The surface of SdhE covered by this nanobody was made up of helices and neighboring loops, and it offered a mixture of histidine, leucine and charged side chains together with exposed backbone. The target was the FAD assembly factor SdhE from Betaproteobacteria. Every structure and effect described here was predicted, and none rests on a binding measurement.

Target sequence: MHADAPFRDTSVGDPSLEGLDGARALDERQHSRIRWRSRRGLLENDLFIQRFFQRHGEHLTVAHARGIYALMDLADNDLLDLLLERRDVPVTDHQDEARLVLALLRQS

Starting nanobody: QLQLVESGGGLVQAGGSMRLSCAASRNTENMEVGWHRQAPGKQRELVAKILLKSTYYADSVKGRFTISRDNTKNTVYLQMNSLKVEDTAVYYCAALDFIEQQEYWGQGTQVTVSS

Here is the predicted structure of the unmutated complex.
Amino acid sequence: MHADAPFRDTSVGDPSLEGLDGARALDERQHSRIRWRSRRGLLENDLFIQRFFQRHGEHLTVAHARGIYALMDLADNDLLDLLLERRDVPVTDHQDEARLVLALLRQS
Amino acid sequence: QLQLVESGGGLVQAGGSMRLSCAASRNTENMEVGWHRQAPGKQRELVAKILLKSTYYADSVKGRFTISRDNTKNTVYLQMNSLKVEDTAVYYCAALDFIEQQEYWGQGTQVTVSS
Repeated sequence: MHADAPFRDTSVGDPSLEGLDGARALDERQHSRIRWRSRRGLLENDLFIQRFFQRHGEHLTVAHARGIYALMDLADNDLLDLLLERRDVPVTDHQDEARLVLALLRQS
Repeated sequence: QLQLVESGGGLVQAGGSMRLSCAASRNTENMEVGWHRQAPGKQRELVAKILLKSTYYADSVKGRFTISRDNTKNTVYLQMNSLKVEDTAVYYCAALDFIEQQEYWGQGTQVTVSS
């Protein structure tokens, strides 16, 4: 069995997002799941992520969730490099969604 | 600030087509932009919205209306085909800026569909 949507080709996401319009708001379960799944082990990453959810958690859409899961699939040091603007999001099927979220994560 | 100006409304016969434009004063590429409508005596309702390449449509317009975006012109369009008298309303463009957490609205354009 493959969960083969483009945003999940290398990671475990939230299967309930499959086939949904990207502009659709997240439901309560999807919102709770993404908050839980976005915890890391590197303090610097966790501080960016905590601030992001404090500011933006109430307005997230399916497109945002796909971007978050794509970023959370990165190793901690790779994610930190993106957060510190040391490099850009690589070209992927979810690049635009990841860039949407990265702009919000990078806010001071 | 962001200013939104709707255009393209007017009178059209049932079965006809019309395209609305929402011109923005700056780039809305990473915003959610949508069209809402309000018929006389009714509450304003969402018609369609676009975020990046993803779109949403109200059931009453699916298959007849298409939302699209041209970022080089800072403009979002609503193509309305197979128009019905029930589509008669004032149509408003709205944008949600996720960074500033602010919603912007245009002044509206009248669409009248005659039988």

Residues were numbered sequentially along each chain, without an antibody numbering scheme. Each design was made from the current lead and compared with it. The first lead was the starting nanobody, which could not be placed on the target with confidence.

Q101K, in CDR3, was computed to be unfavorable. It replaced a neutral amide with a longer, positively charged side chain, but neither version had a reliable pose from which to read a cause.

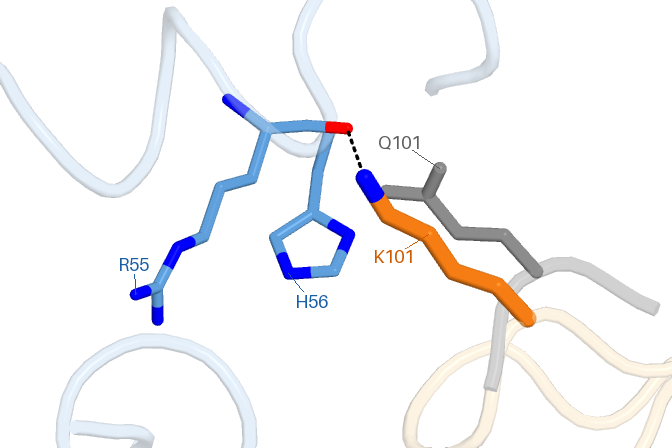
Q101K near target Arg55 and His56, with the old side chain in gray, the new one in orange and target residues in blue. Dashes in these pictures mark polar contacts in a single prediction; the text follows the consensus of the predictions, so the two can differ.

In CDR2, K53S also came out as unfavorable. The binder gave up a positive charge for a small hydroxyl group, and its position on the target remained uncertain.

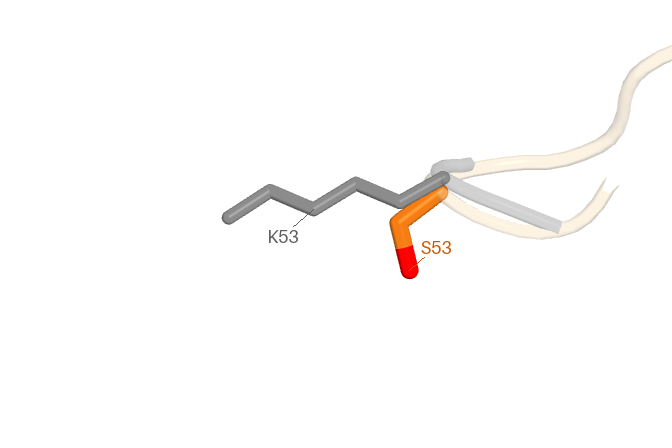
K53S, with the old binder laid onto the new pose and no target residue near enough to draw.

The CDR2 pair L51F/T55H was computed to be unfavorable. Both substitutions introduced bulkier, ring-shaped side chains. There were no trustworthy contacts to compare, and their effects could not be separated.

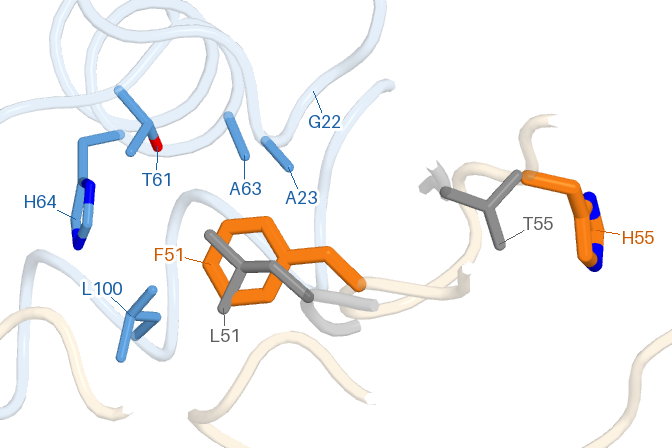
L51F/T55H with target Gly22, Ala23, Thr61, Ala63, His64 and Leu100.

For F98H, in CDR3, the computed effect was unfavorable. Histidine kept a ring at this position but made it smaller and more polar, and the pose stayed unresolved.

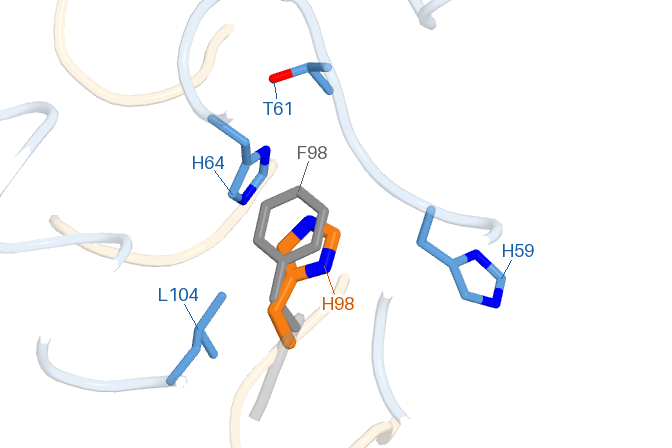
F98H with target His59, Thr61, His64 and Leu104.

F98N was likewise unfavorable. It too lacked a dependable pose, although the two results together suggested that binder position 98 preferred a large, mostly nonpolar ring.

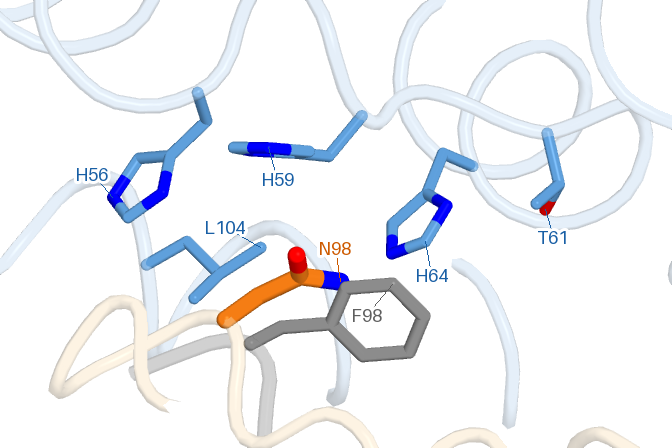
F98N with target His56, His59, Thr61, His64 and Leu104.

L52T, in CDR2, was computed to be unfavorable. The shorter, more polar threonine offered less hydrophobic surface, but with placement still uncertain, no particular contact could account for the result.

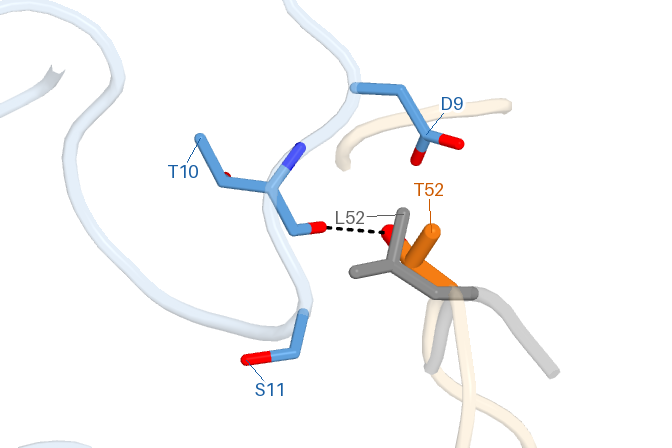
L52T near target Asp9, Thr10 and Ser11, with the old binder laid onto the new pose.

The CDR1 substitution E32T gave an unfavorable prediction. Exchanging the negative charge for a small polar side chain did not settle the pose, and the starting nanobody remained the current lead.

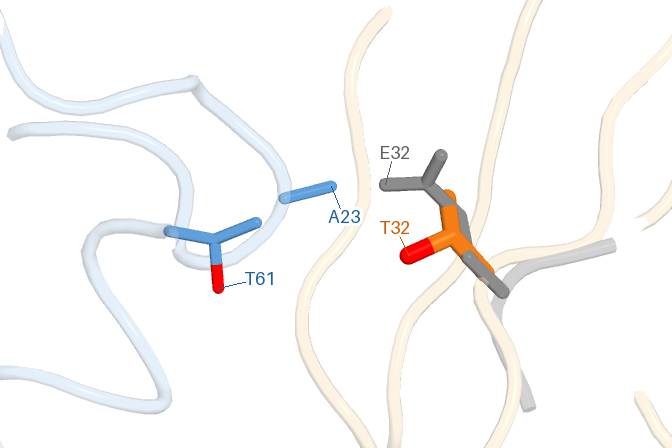
E32T with target Ala23 and Thr61.

L96Y, in CDR3, was computed to be favorable and became the current lead. The binder now had a credible pose, in which its Tyr96 rested against target His59. Tyrosine can offer a histidine both a flat ring and a hydroxyl, neither of which leucine has, and this may have helped locate the loop.

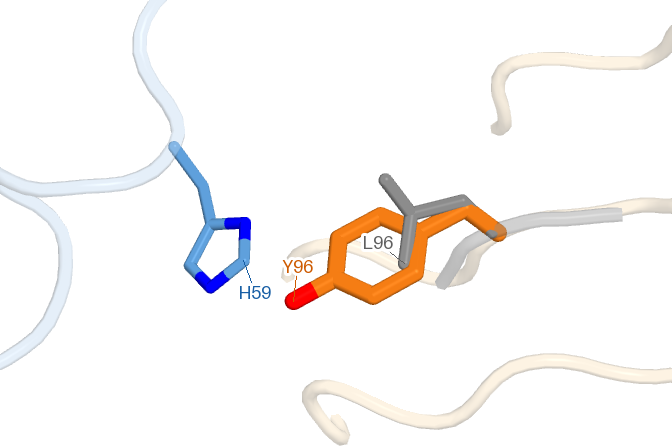
L96Y beside target His59.

K49A, in CDR2, was computed to be strongly unfavorable. Binder Lys49 had lain against target Ala23 and hydrogen-bonded to its backbone. Alanine has neither the reach nor a side-chain donor for that bond, which probably explained why the pose became uncertain again.

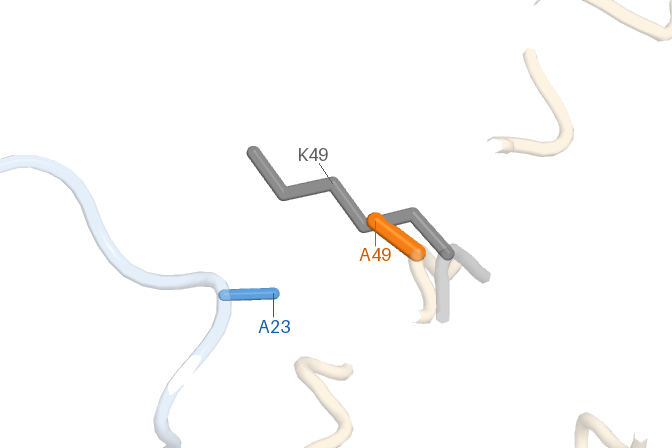
K49A beside target Ala23.

The CDR3 pair F98Y/I99M was favorable in the prediction, and both substitutions joined L96Y in the current lead. Binder Tyr98 kept the contacts that phenylalanine had made with target His64 and Leu104, and it added packing against His59 and a hydrogen bond to that residue's backbone. Where binder Ile99 had touched only target Leu104, Met99 also reached Ala103 and Gln107, and its backbone hydrogen-bonded to Gln107. Elsewhere, binder Leu51 lost contact with target Ala23 and Ala63. The added hydroxyl and the longer, flexible methionine were both plausible contributors, but neither was tested alone.

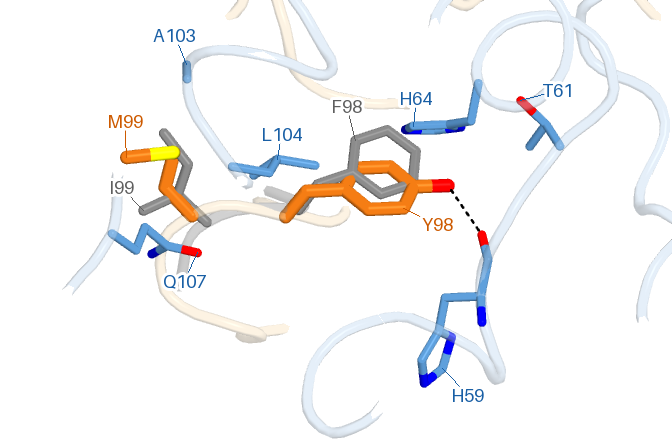
F98Y/I99M with target His59, Thr61, His64, Ala103, Leu104 and Gln107.

With K49L, the computed effect was strongly unfavorable. The binder could no longer be placed reliably, as had happened with alanine. Since hydrophobic bulk did not stand in for lysine, the hydrogen bond to the backbone of target Ala23 seemed the likelier requirement.

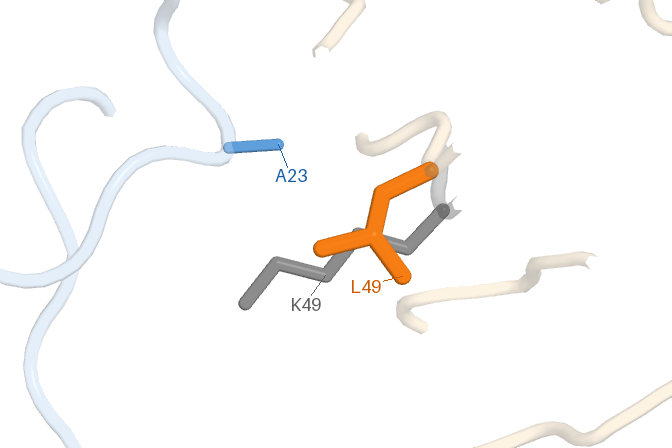
K49L beside target Ala23.

T55N/Y98N was computed to be strongly unfavorable. Binder Thr55 had only grazed target Asp21 and Ala23, whereas Tyr98 had engaged target His59, His64 and Leu104. The new design had no well-defined pose. Loss of the ring was the more plausible cause, in keeping with F98N, though a contribution from T55N could not be excluded.

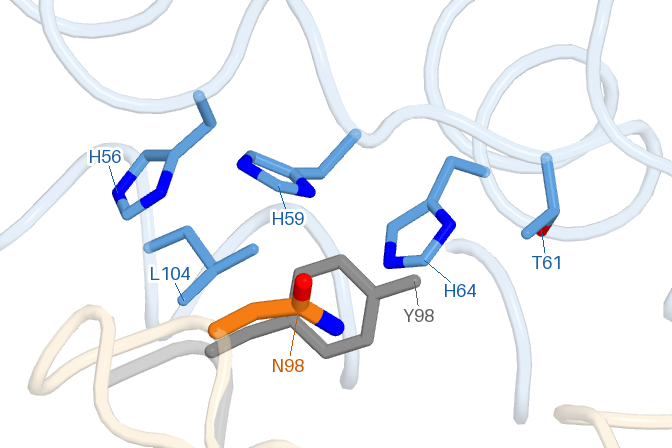
Y98N laid onto the earlier design's pose, with target His56, His59, Thr61, His64 and Leu104.

N30I/T55V, spanning CDR1 and CDR2, was also strongly unfavorable. Binder Asn30 had packed against target Leu100, which Ile30 scarcely reached, while Val55 stayed as marginal to target Asp21 and Ala23 as threonine had been. Both substitutions removed polar groups, but the small shift in contacts did not explain so large an effect.

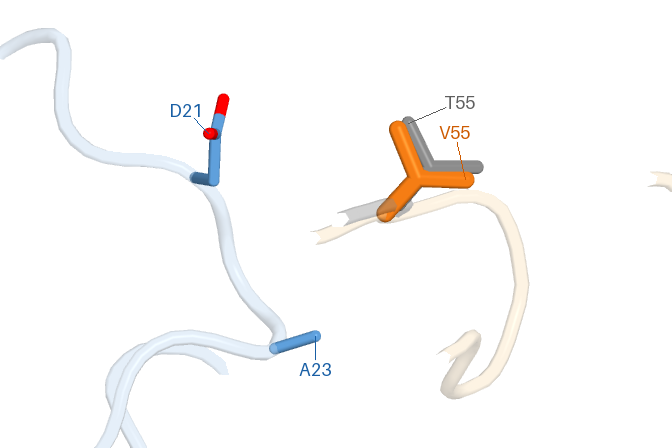
T55V with target Asp21 and Ala23.

For S54Y/Y98T, the prediction was strongly unfavorable. Binder Ser54 had sat against target Gly22, and Tyr98 had hydrogen-bonded to the backbone of target His59; afterward, no reliable pose remained. A tyrosine may have been too large at position 54, a threonine too small at 98, or both.

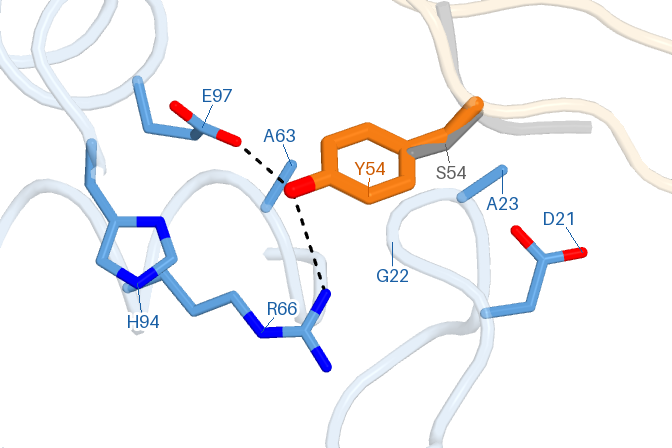
S54Y with nearby target residues, including Asp21, Gly22, Ala23 and Glu97.

E32L, in CDR1, was computed to be strongly favorable and was carried into the current lead. Binder Glu32 had only brushed target Ala23 and Thr61, and Leu32 only brushed Ala23, while binder Tyr56 gained a contact with target Asp21. Direct packing at position 32 therefore explained little. Charge removal alone also seemed insufficient, because E32T had been unfavorable, albeit in the starting background. A larger nonpolar side chain than threonine may have supported the neighboring binder loops.

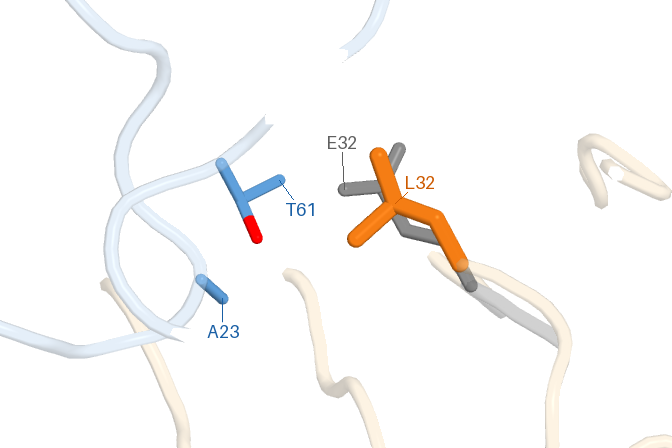
E32L with target Ala23 and Thr61.

The CDR2 substitution L51S was computed to be strongly unfavorable. Binder Leu51 had nestled against target Thr61 and Leu100, and with serine the placement became doubtful. A small polar side chain presumably left that largely nonpolar spot unfilled.

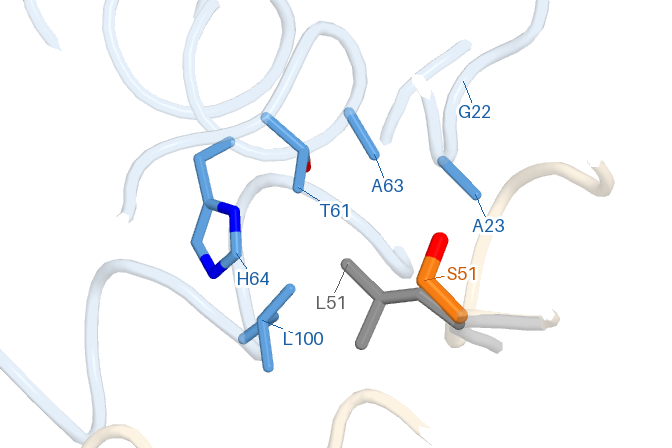
L51S laid onto the earlier design's pose, with target residues including Thr61, Ala63 and Leu100.

N30Y/Y56F came out as unfavorable. Binder Tyr30 met target Leu100 as asparagine had, and Phe56 retained the tyrosine's contacts with target Asp21, Ala23 and Arg24. The contacts thus gave no explanation, and the cost could have come from added bulk at 30 or the missing hydroxyl at 56.

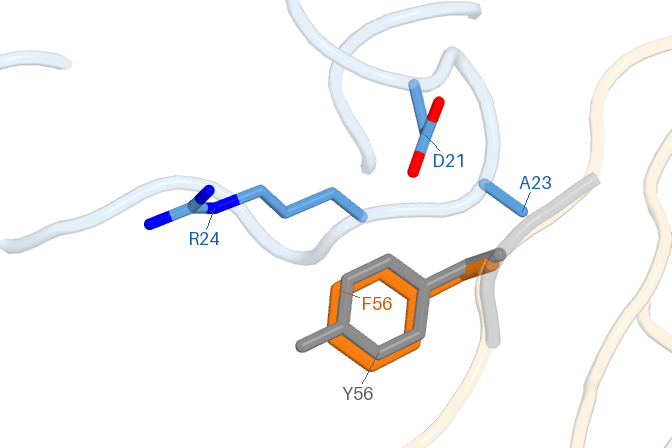
Y56F with target Asp21, Ala23 and Arg24.

Y96F, in CDR3, was computed to be strongly unfavorable. The ring still lay against target His59, but the hydrogen bond to it was gone. Binder Gln101 also lost its packing against target Arg55 and His56 and its hydrogen bond to the Arg55 backbone, forming one to His56 instead. Because only a hydroxyl had been removed, that group appeared to matter both for engaging the target and for positioning the rest of CDR3.

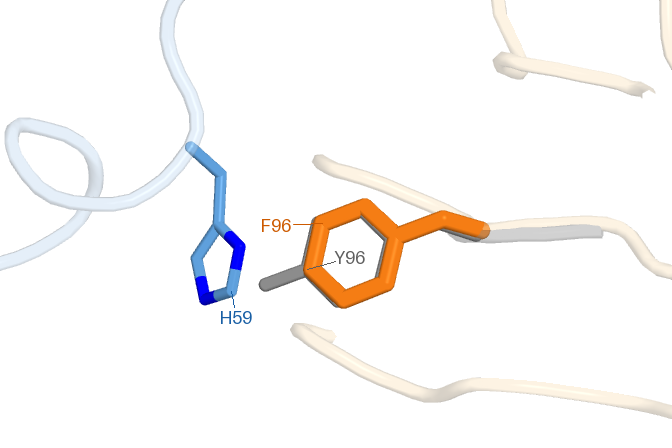
Y96F beside target His59.

The best design overall carried E32L/L96Y/F98Y/I99M. It was computed to be far more favorable than the starting nanobody, and its interface was predicted with confidence.

Its sequence: QLQLVESGGGLVQAGGSMRLSCAASRNTENMLVGWHRQAPGKQRELVAKILLKSTYYADSVKGRFTISRDNTKNTVYLQMNSLKVEDTAVYYCAAYDYMEQQEYWGQGTQVTVSS

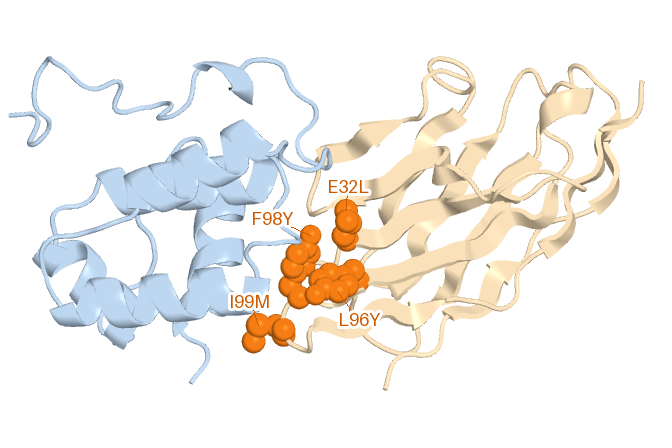
The whole complex, with the target in pale blue, the binder in pale orange and the side chains that differ from the start as orange spheres.

In CDR3, the predictions favored aromatic side chains able to hydrogen-bond around target His59: binder Tyr96 to its side chain, and Tyr98 to its backbone while also covering target His64 and Leu104. The evidence for the hydroxyl was direct at position 96, whereas Tyr98 was favored jointly with Met99, which lay along target Leu104 and Gln107. Binder Gln101 extended this patch to target Arg55 and His56.

In CDR2, they favored a long hydrogen-bond donor, Lys49, for the backbone of target Ala23, with binder Ser54 and Tyr56 along the same target loop. Hydrophobic binder Leu51 and Leu52 gathered around target Leu100, joined by Asn30 from CDR1. At binder position 32, leucine was preferred despite hardly touching the target.

The single substitutions to avoid, on these predictions, were those that removed the hydroxyl at 96, replaced Lys49 with a nonpolar residue, or put smaller polar side chains at 32, 51, 52 or 98, along with K53S and Q101K. Changes at binder positions 30, 54, 55 and 56 were tried only in pairs, all unfavorable, so their individual needs remained less certain.